# An antibody Fv against a Planctomycetota acylphosphatase

The target is an acylphosphatase from Planctomycetota, and the binder is an antibody Fv with heavy (HC) and light (LC) variable domains, each numbered sequentially. All structures and binding outcomes here come from computation, not measurement.

Target: MQTCKHVHYRGRVQGVGFRMTTKRIAEGFAVTGYVRNLPDGGVEVVASGESGEVAAFLAAVSERMGSLIREQTMADVACDSFSSFEIRI

Starting design: VH: EVQLQQSGAELVKPGASVKLSCKASGYNFLVHFMHWVKQRPGRGLEWIGRIFPAEDYTKYNLKFKSKATLTVDKPSSTAYMQLSSLTSEDSAVYYCARENFLLPPLLAYWGQGTTLTVSS VL: QAVVTQESALTTSPGETVTLTCRSSTGAVTTSKHANWVQEKPRHLFTGLIGGTSNRAPGVPARFSGSLIGNKAALTITGAQTEDEAIYFCALFSNATYVFGGGTKLTVL

The two are predicted to dock like this:
């Protein structure tokens, strides 16, 4: 089952290697999408893939980065076409 | 310290099934992929599949999809691989290995291996 | 499924630099294949050396380095030691699947 998730992370998430760490984690999962800093000081992740793969990827991000995350919100989003998982500016 | 302790050697008859175990310690078992790998003498390594314990999410090498079933017992931090309908081609050493997701896709830590002999 | 090909055997001497290679039947090995290298020593002792083409695992000696050379992934041992005598497997990762090469037996004489 294809799934596409948007996660908004708030906390000490910018300027701490969050985006680079997230991209590194994504390389071990069959997911596409992106990670991006937001103007509000947060970080957003969009992840697309098979539902178990996306769930596992997001669980790995939370485990690795959890001490930096004060709050996160998740929503289903429309599946855009991505060829890889990248850092966006 | 990460440790992967595998179950002991198995001698089984063709047509039977066997369940091999891999007990993990020294890390959060739930949020790291556990992989299974087959080694036969002179034939190198074959990747069987992986499981992400928190989600019970599995991915198999297509070659092994009808042969192997990967499961976990979360409370005991133990991964299992069941091999069914055994033939002599299944005689091998089987390893569990933990993926390091911060150095993907490196299989950083390996168990000691379990030798399976299928003999009539 | 891709076929991953490695030299079957190589011989080197202590102090020499040796390079092992890893080729894919489906095309050039790029960073997107996430080449990784594991070492097997006697009695089935496996150790992960290099992940993500070039990233050395903690505790792995600096003489081991990974790279891309031409269309292949490469593991270079700079200043080989007698303890480096082992079998070295390359693996490529894509679409959440691994494909191992046949392994290179390195002899250090």
């Amino acid at each position: 089952m294809q799934t596409c998730k948007h996660v908004h992370y708030r906390g000490r998430v910018q300027g701490v290697g969050f985006r680079m760490t997230t991209k590194r984690i994504a390389e071990g999962f069959a997911v596409t999408g992106y990670v991006r800093n937001l103007p509000d000081g947060g970080v957003e992740v969009v992840a697309s893939g098979e539902s178990g793969e996306v769930a596992a990827f997001l669980a790995a991000v939370s485990e690795r980065m959890g001490s930096l995350i004060r709050e996160q919100t998740m929503a289903d989003v429309a599946c855009d076409s991505f060829s890889s998982f990248e850092i966006r500016i | 310290e990460v440790q992967l302790q595998q179950s002991g050697a198995e001698l089984v008859k063709p047509g039977a099934s066997v369940k091999l175990s891999c007990k993990a310690s020294g890390y959060n078992f739930l949020v790291h992929f556990m992989h299974w790998v087959k080694q036969r003498p002179g034939r190198g390594l074959e990747w069987i599949g992986r499981i992400f314990p928190a989600e019970d999410y599995t991915k198999y090498n297509l070659k092994f999809k009808s042969k192997a079933t990967l499961t976990v017992d979360k409370p005991s931090s133990t991964a299992y691989m069941q091999l069914s309908s055994l033939t002599s081609e299944d005689s091998a050493v089987y390893y569990c290995a933990r993926e390091n997701f911060l150095l993907p896709p490196l299989l950083a830590y390996w168990g000691q291996g379990t030798t399976l002999t299928v003999s009539s | 499924q891709a076929v991953v090909t490695q030299e079957s055997a190589l011989t080197t001497s202590p102090g020499e630099t040796v390079t092992l290679t890893c080729r894919s039947s489906t095309g050039a090995v790029t960073t997107s294949k996430h080449a990784n290298w594991v070492q097997e020593k006697p009695r089935h002792l496996f150790t992960g050396l290099i992940g993500g083409t070039s990233n050395r695992a903690p505790g792995v000696p600096a003489r081991f380095s990974g790279s891309l050379i031409g269309n292949k992934a490469a593991l270079t041992i700079t200043g080989a030691q007698t303890e480096d005598e082992a079998i070295y497997f390359c693996a490529l990762f894509s679409n959440a699947t691994y494909v191992f090469g046949g392994g290179t037996k390195l002899t250090v004489l």

The Fv sits across two target helices. Along one, HC P104 lies against target R24, E27 and G28, with LC H34 beside E27 and LC F93 over G28. Along the other, HC F52 covers target A56 and A59, HC N28 and V31 meet E63, and HC F101 and L102 rest on R64. HC R50 and Y57 make polar contacts around target E53, while HC F33 touches F29 in a target loop.

Each trial is compared with the incumbent, the best design up to that point.

## Trial 1: HC F33M/Y57H

HC F33M/Y57H sharply decreases predicted affinity. In the incumbent, HC F33 in CDR-H1 lies against target F29, while HC Y57 in CDR-H2 hydrogen-bonds to target E50 and E53 and covers G52. Methionine gives up an aromatic ring and histidine has less reach than tyrosine. Either could matter, but the variant cannot be placed reliably on the target.

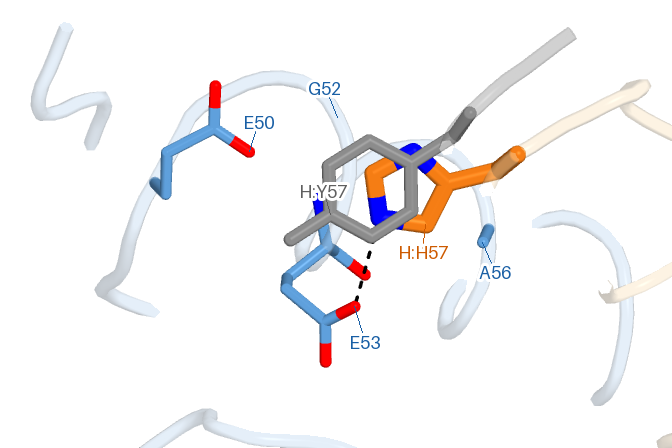
HC Y57H near target E50, G52, E53 and A56, with the old side chain gray, the new one orange and target residues blue. Each close-up shows one of several predicted models, with close polar atoms joined by dashes; the text follows the consensus of the predictions, so the two can differ.

## Trial 2: LC A57L

LC A57L leaves predicted affinity essentially unchanged. Neither alanine nor leucine at this CDR-L2 position makes a lasting contact with the target, so the added hydrophobic surface apparently has nothing to bury itself against. The starting design remains the incumbent.

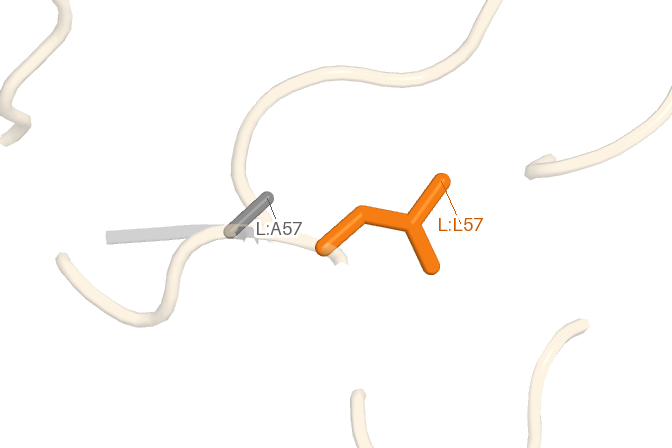
LC A57L, with no target residue close enough to be drawn.

## Trial 3: HC Y57Q

HC Y57Q is expected to hurt binding severely, and the model finds no dependable pose. Glutamine can donate hydrogen bonds, but it lacks the flat ring that lies over target G52 and positions a hydroxyl near E50 and E53. This single substitution suggests that polarity alone cannot replace the tyrosine.

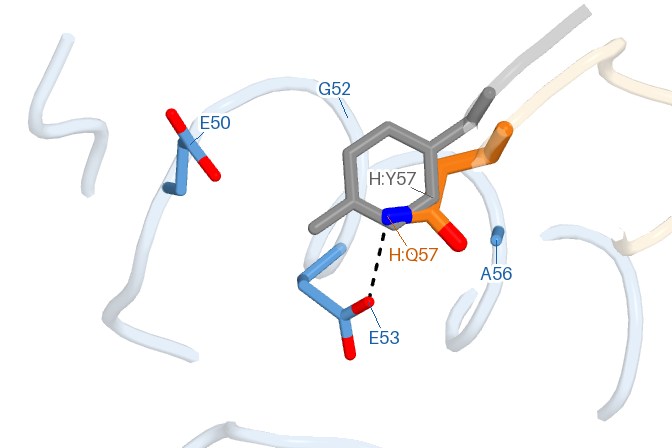
HC Y57Q beside target E50, G52, E53 and A56.

## Trial 4: HC F52M/Y57I/P104S and LC N95V

With HC F52M/Y57I/P104S and LC N95V, predicted affinity falls steeply. The substitutions remove the HC F52 ring from target F29, A56 and A59, the HC Y57 hydroxyl from the glutamates, and the rigid HC P104 from the R24–G28 helix. LC N95 only grazes target A30 in the incumbent. The variant's placement is uncertain, and the loss cannot be divided among the changes.

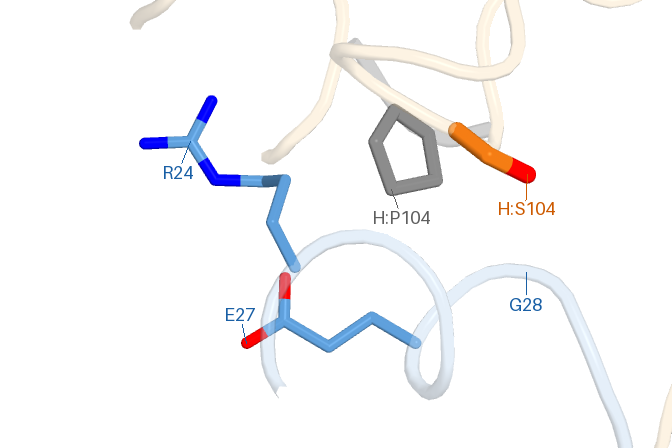
HC P104S laid onto the incumbent's pose, near target R24, E27 and G28.

## Trial 5: HC P105E

HC P105E increases predicted affinity. The CDR-H3 proline has no persistent target contact, whereas glutamate forms a salt bridge with target R24. Contacts also shift elsewhere: target R64 gains a salt bridge with HC E99 and hydrogen bonds with HC H32 and the HC F101 backbone. Packing is lost between HC F52 and target F29, HC L102 and target R64, and HC P104 and target E27.

The benefit may come from the new charge pair, the rearrangement, or both. This variant becomes the incumbent.

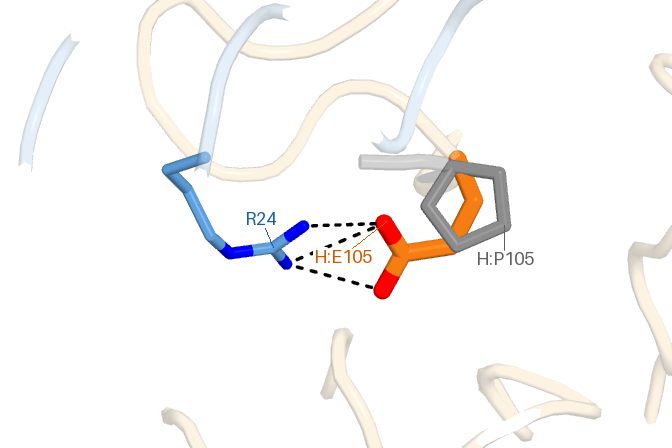
HC P105E beside target R24.

## Trial 6: HC N28H/R50T/E99D and LC G52D

HC N28H/R50T/E99D with LC G52D is expected to hurt greatly. In the incumbent, HC R50 pairs with target E53 and hydrogen-bonds to the G28 backbone, linking both helices; threonine is too short and uncharged to do likewise. The other changes affect the HC N28 hydrogen bond to target E63, the HC E99 salt bridge to target R64, and the fringe near target R24. No trustworthy pose emerges to distinguish their effects.

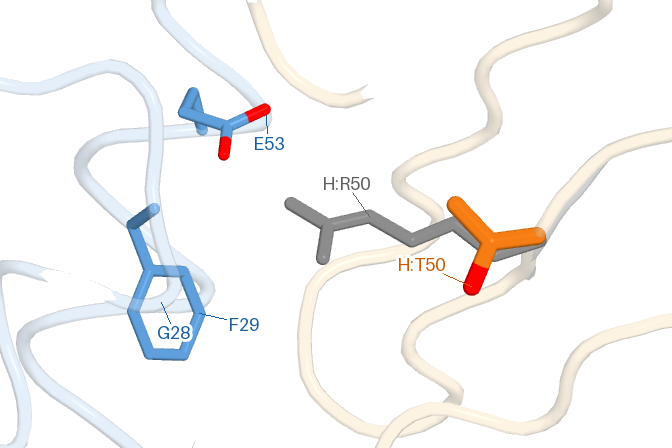
HC R50T laid onto the incumbent's pose, near target G28, F29 and E53.

## Trial 7: HC R50D/Y57H/P104H and LC N95M

A large drop in predicted affinity follows HC R50D/Y57H/P104H with LC N95M. Aspartate at HC 50 would face target E53 with a like charge, while the neighboring tyrosine is lost too. Histidine replaces the compact proline against target G28, and methionine alters the marginal contact with A30. Repulsion is a plausible contributor, though the binding geometry is unresolved.

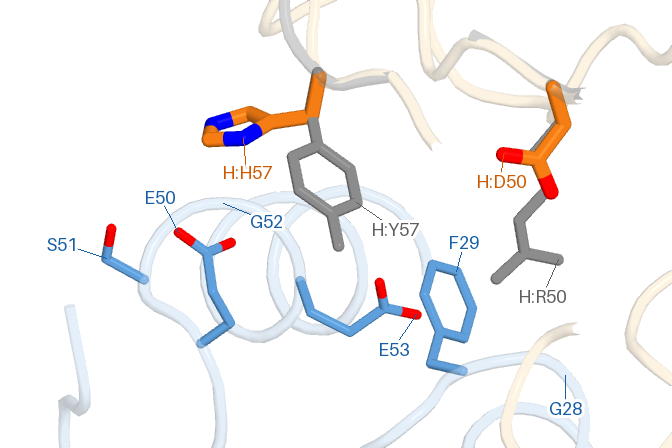
HC Y57H and R50D laid onto the incumbent's pose, near target G28, F29, E50, G52 and E53.

## Trial 8: HC H32Y/E105P and LC N55Y/Y98H

HC H32Y/E105P with LC N55Y/Y98H is expected to help. HC Y32 lies against target E63 and R64, replacing histidine's hydrogen bond to R64. The restored HC P105 gives up the salt bridge to target R24 and touches G28, while LC Y55 newly leans on R24. LC 98 stays out of contact.

Target R64 also loses its salt bridge to HC E99, but gains packing from HC L102 and a hydrogen bond from the HC V31 backbone. Closer packing may compensate for the lost charge pairs, although no substitution can be credited alone. All four are carried forward.

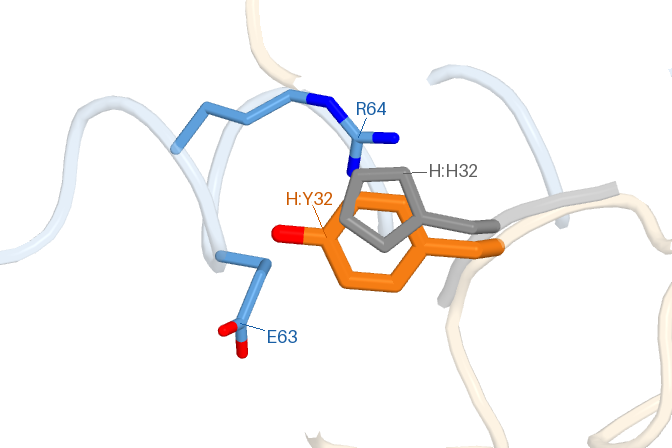
HC H32Y beside target E63 and R64.

## Trial 9: HC N100W/F101Y

Predicted affinity decreases substantially with HC N100W/F101Y. Tryptophan makes no stable target contact where asparagine brushed R64. HC Y101 still lies against target R64 but lacks the backbone hydrogen bond, and HC P104 leaves target I25. The extra bulk may distort CDR-H3 without adding useful interface.

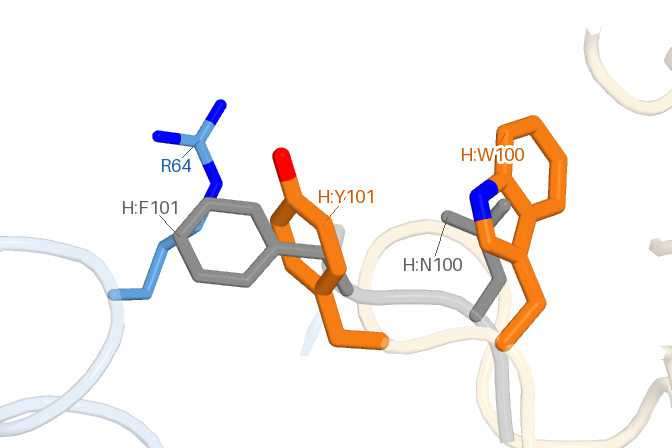
HC F101Y and N100W near target R64.

## Trial 10: HC R50K/F52I/L103E and LC G51V

HC R50K/F52I/L103E with LC G51V is expected to hurt badly, and yields no credible pose. Lysine keeps the charge at HC 50 but lacks the broad guanidinium group that serves both target G28 and E53. Isoleucine removes the ring over target A56 and A59. HC L103 only skims target R24, and LC G51 is a framework residue without target contact, where valine might strain the backbone. Any of these could contribute.

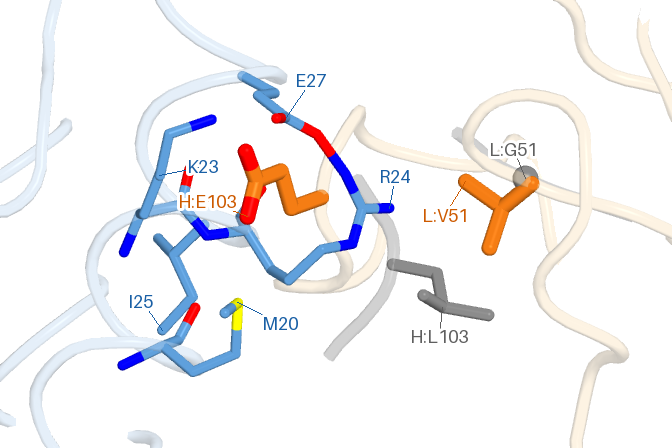
HC L103E and LC G51V laid onto the incumbent's pose, near target M20, K23, R24, I25 and E27.

## Trial 11: HC P105E

On the current incumbent, HC P105E strongly decreases predicted affinity. Glutamate again pairs with target R24, and HC E99 again pairs with target R64; HC Y32 also gains a hydrogen bond to target E63. However, the proline's contact with target G28 disappears, as does packing of HC L102 on target R64 and HC P104 on target I25.

The same substitution was favorable in trial 5. With tyrosines now at HC 32 and LC 55, the packing it disturbs may be worth more than the salt bridges it creates.

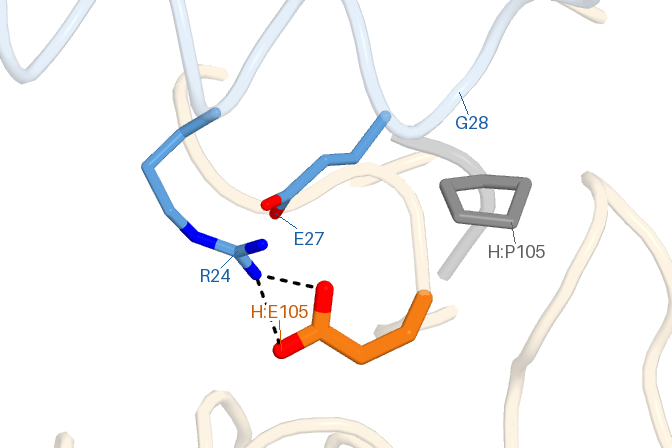
HC P105E near target R24, E27 and G28.

## Trial 12: HC F101Q

HC F101Q makes little difference to predicted affinity and is not retained. Glutamine still rests against target R64, although the backbone hydrogen bond goes. In this background, neither the ring nor that bond seems essential, so losing the bond is unlikely by itself to explain trial 9.

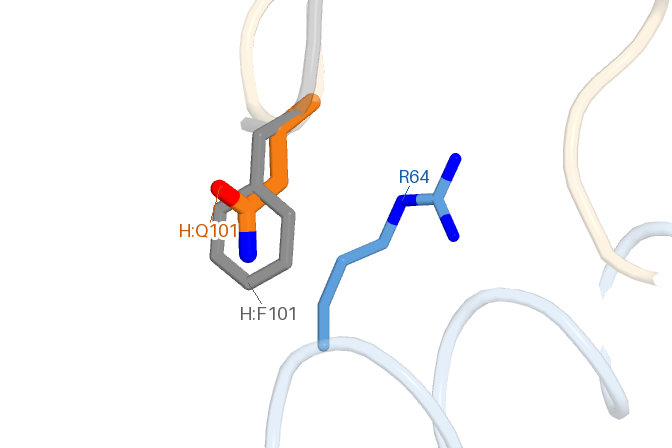
HC F101Q beside target R64.

## Trial 13: HC P104F and LC Y55W

HC P104F with LC Y55W is expected to hurt considerably. Proline fits against target I25 and G28, whereas phenylalanine contacts E27 instead. LC W55 maintains the contact with target R24, but the HC V31 backbone loses its bond to target R64. The larger rings may prevent close seating against the helix, though their effects are not separated.

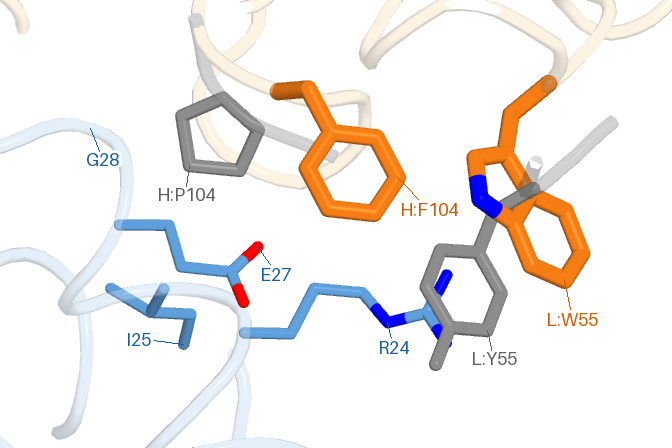
HC P104F and LC Y55W near target R24, I25, E27 and G28.

## Trial 14: HC E99N and LC Y55N

Predicted affinity increases with HC E99N and LC Y55N. Neither residue at HC 99 holds a target contact here, and the restored LC N55 only brushes target R24, so local contacts do not explain the gain.

Elsewhere, HC V31 gains packing with target A59, HC F101 reaches target F29, and HC F52 takes over target A55 from HC E55. HC V31 and Y32 lose their contacts with target R64. The Fv may be settling more closely onto the hydrophobic patch. Both substitutions enter the incumbent.

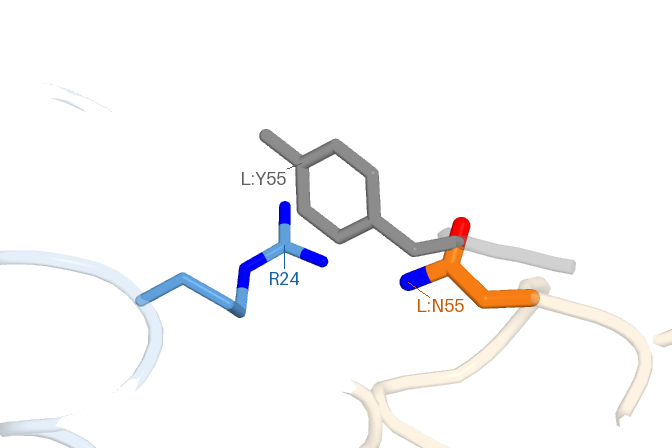
LC Y55N beside target R24.

## Trial 15: HC N28S/Y32V/Y57S and LC F93Y

HC N28S/Y32V/Y57S with LC F93Y brings a large decrease in predicted affinity. The shorter HC S28 and V32 largely withdraw from target E63. HC S57 keeps a hydroxyl but loses the hydrogen bonds to target E50 and E53, consistent with a need for tyrosine's reach. LC Y93 gains a hydrogen bond to the target G28 backbone while HC R50 loses its own. Several weakened contacts probably outweigh that addition.

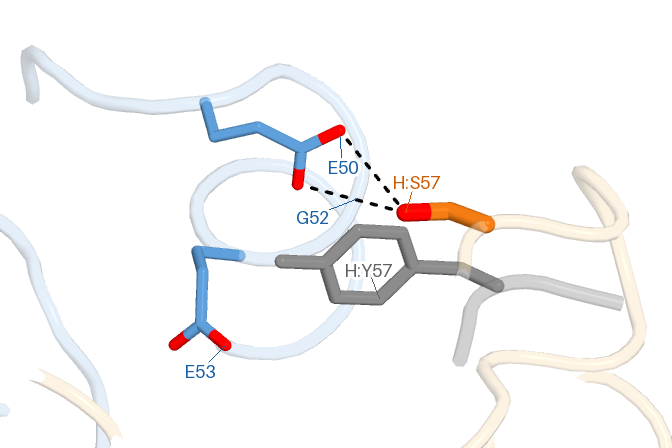
HC Y57S near target E50, G52 and E53.

## Trial 16: HC F52M

HC F52M alone is expected to hurt markedly. Phenylalanine spans target A55, A56 and A59, while methionine retains only A56. HC V31 also loses target A59, and HC F33 loses target A56. Alanines present a shallow surface, which a broad, rigid ring appears to cover better than a flexible chain.

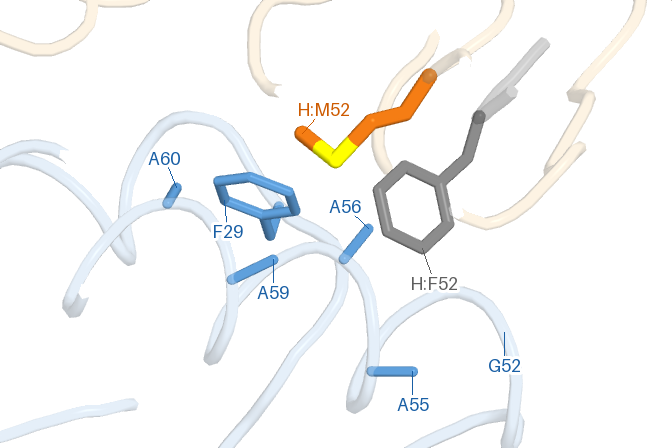
HC F52M near target F29, G52, A55, A56, A59 and A60.

## Trial 17: HC V31K

HC V31K lowers predicted affinity sharply. Valine touches target A59 and E63; lysine keeps only E63 and forms no salt bridge with it. HC F33, F52 and F101 each lose packing as well. A compact hydrophobic residue seems to suit this edge of the alanine patch better than a long, charged one.

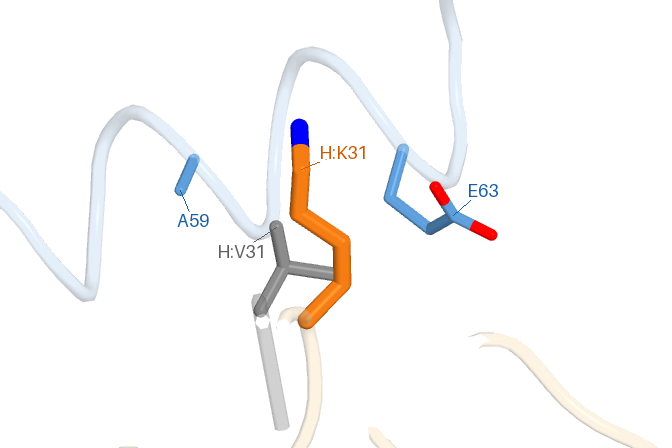
HC V31K beside target A59 and E63.

## The resulting design

The best design is the incumbent from trial 14. It differs from the start by HC H32Y/E99N and LC Y98H, with much higher predicted affinity and a confidently modelled interface.

Final design: VH: EVQLQQSGAELVKPGASVKLSCKASGYNFLVYFMHWVKQRPGRGLEWIGRIFPAEDYTKYNLKFKSKATLTVDKPSSTAYMQLSSLTSEDSAVYYCARNNFLLPPLLAYWGQGTTLTVSS VL: QAVVTQESALTTSPGETVTLTCRSSTGAVTTSKHANWVQEKPRHLFTGLIGGTSNRAPGVPARFSGSLIGNKAALTITGAQTEDEAIYFCALFSNATHVFGGGTKLTVL

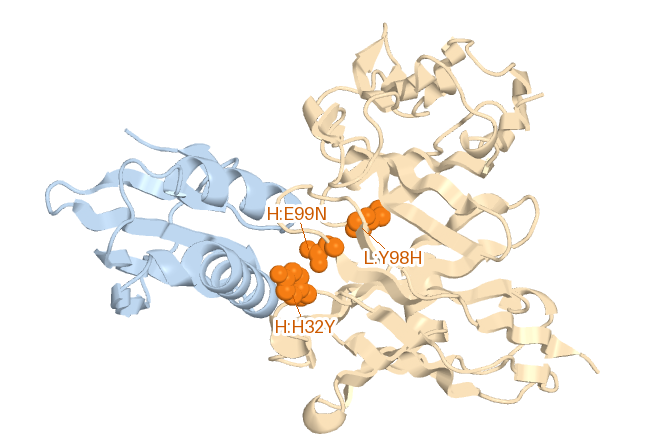
The whole final complex, with the target pale blue, the binder pale orange and side chains that differ from the start as orange spheres.

## What this target wants

The predictions favor hydrophobic cover over target F29 and the alanines A55, A56 and A59. Phenylalanine at HC 52 and a compact valine at HC 31 are supported by single substitutions, with HC F33 and F101 packing alongside, although HC 101 accepted glutamine in an earlier background.

At target E50, G52 and E53, they favor tyrosine at HC 57, which combines a flat ring with a far-reaching donor. Arginine at HC 50 complements it, and HC N28 and Y32 meet target E63, though these positions were changed only in combinations. Against the R24–G28 helix, the preferred design keeps prolines at HC 104 and 105.

The predictions disfavor shrinking HC 52 or 57, placing lysine at HC 31, and the combinations that add bulk to CDR-H3. They also caution against trading packing for salt bridges, since the computed value of a charge pair here depends on the residues around it.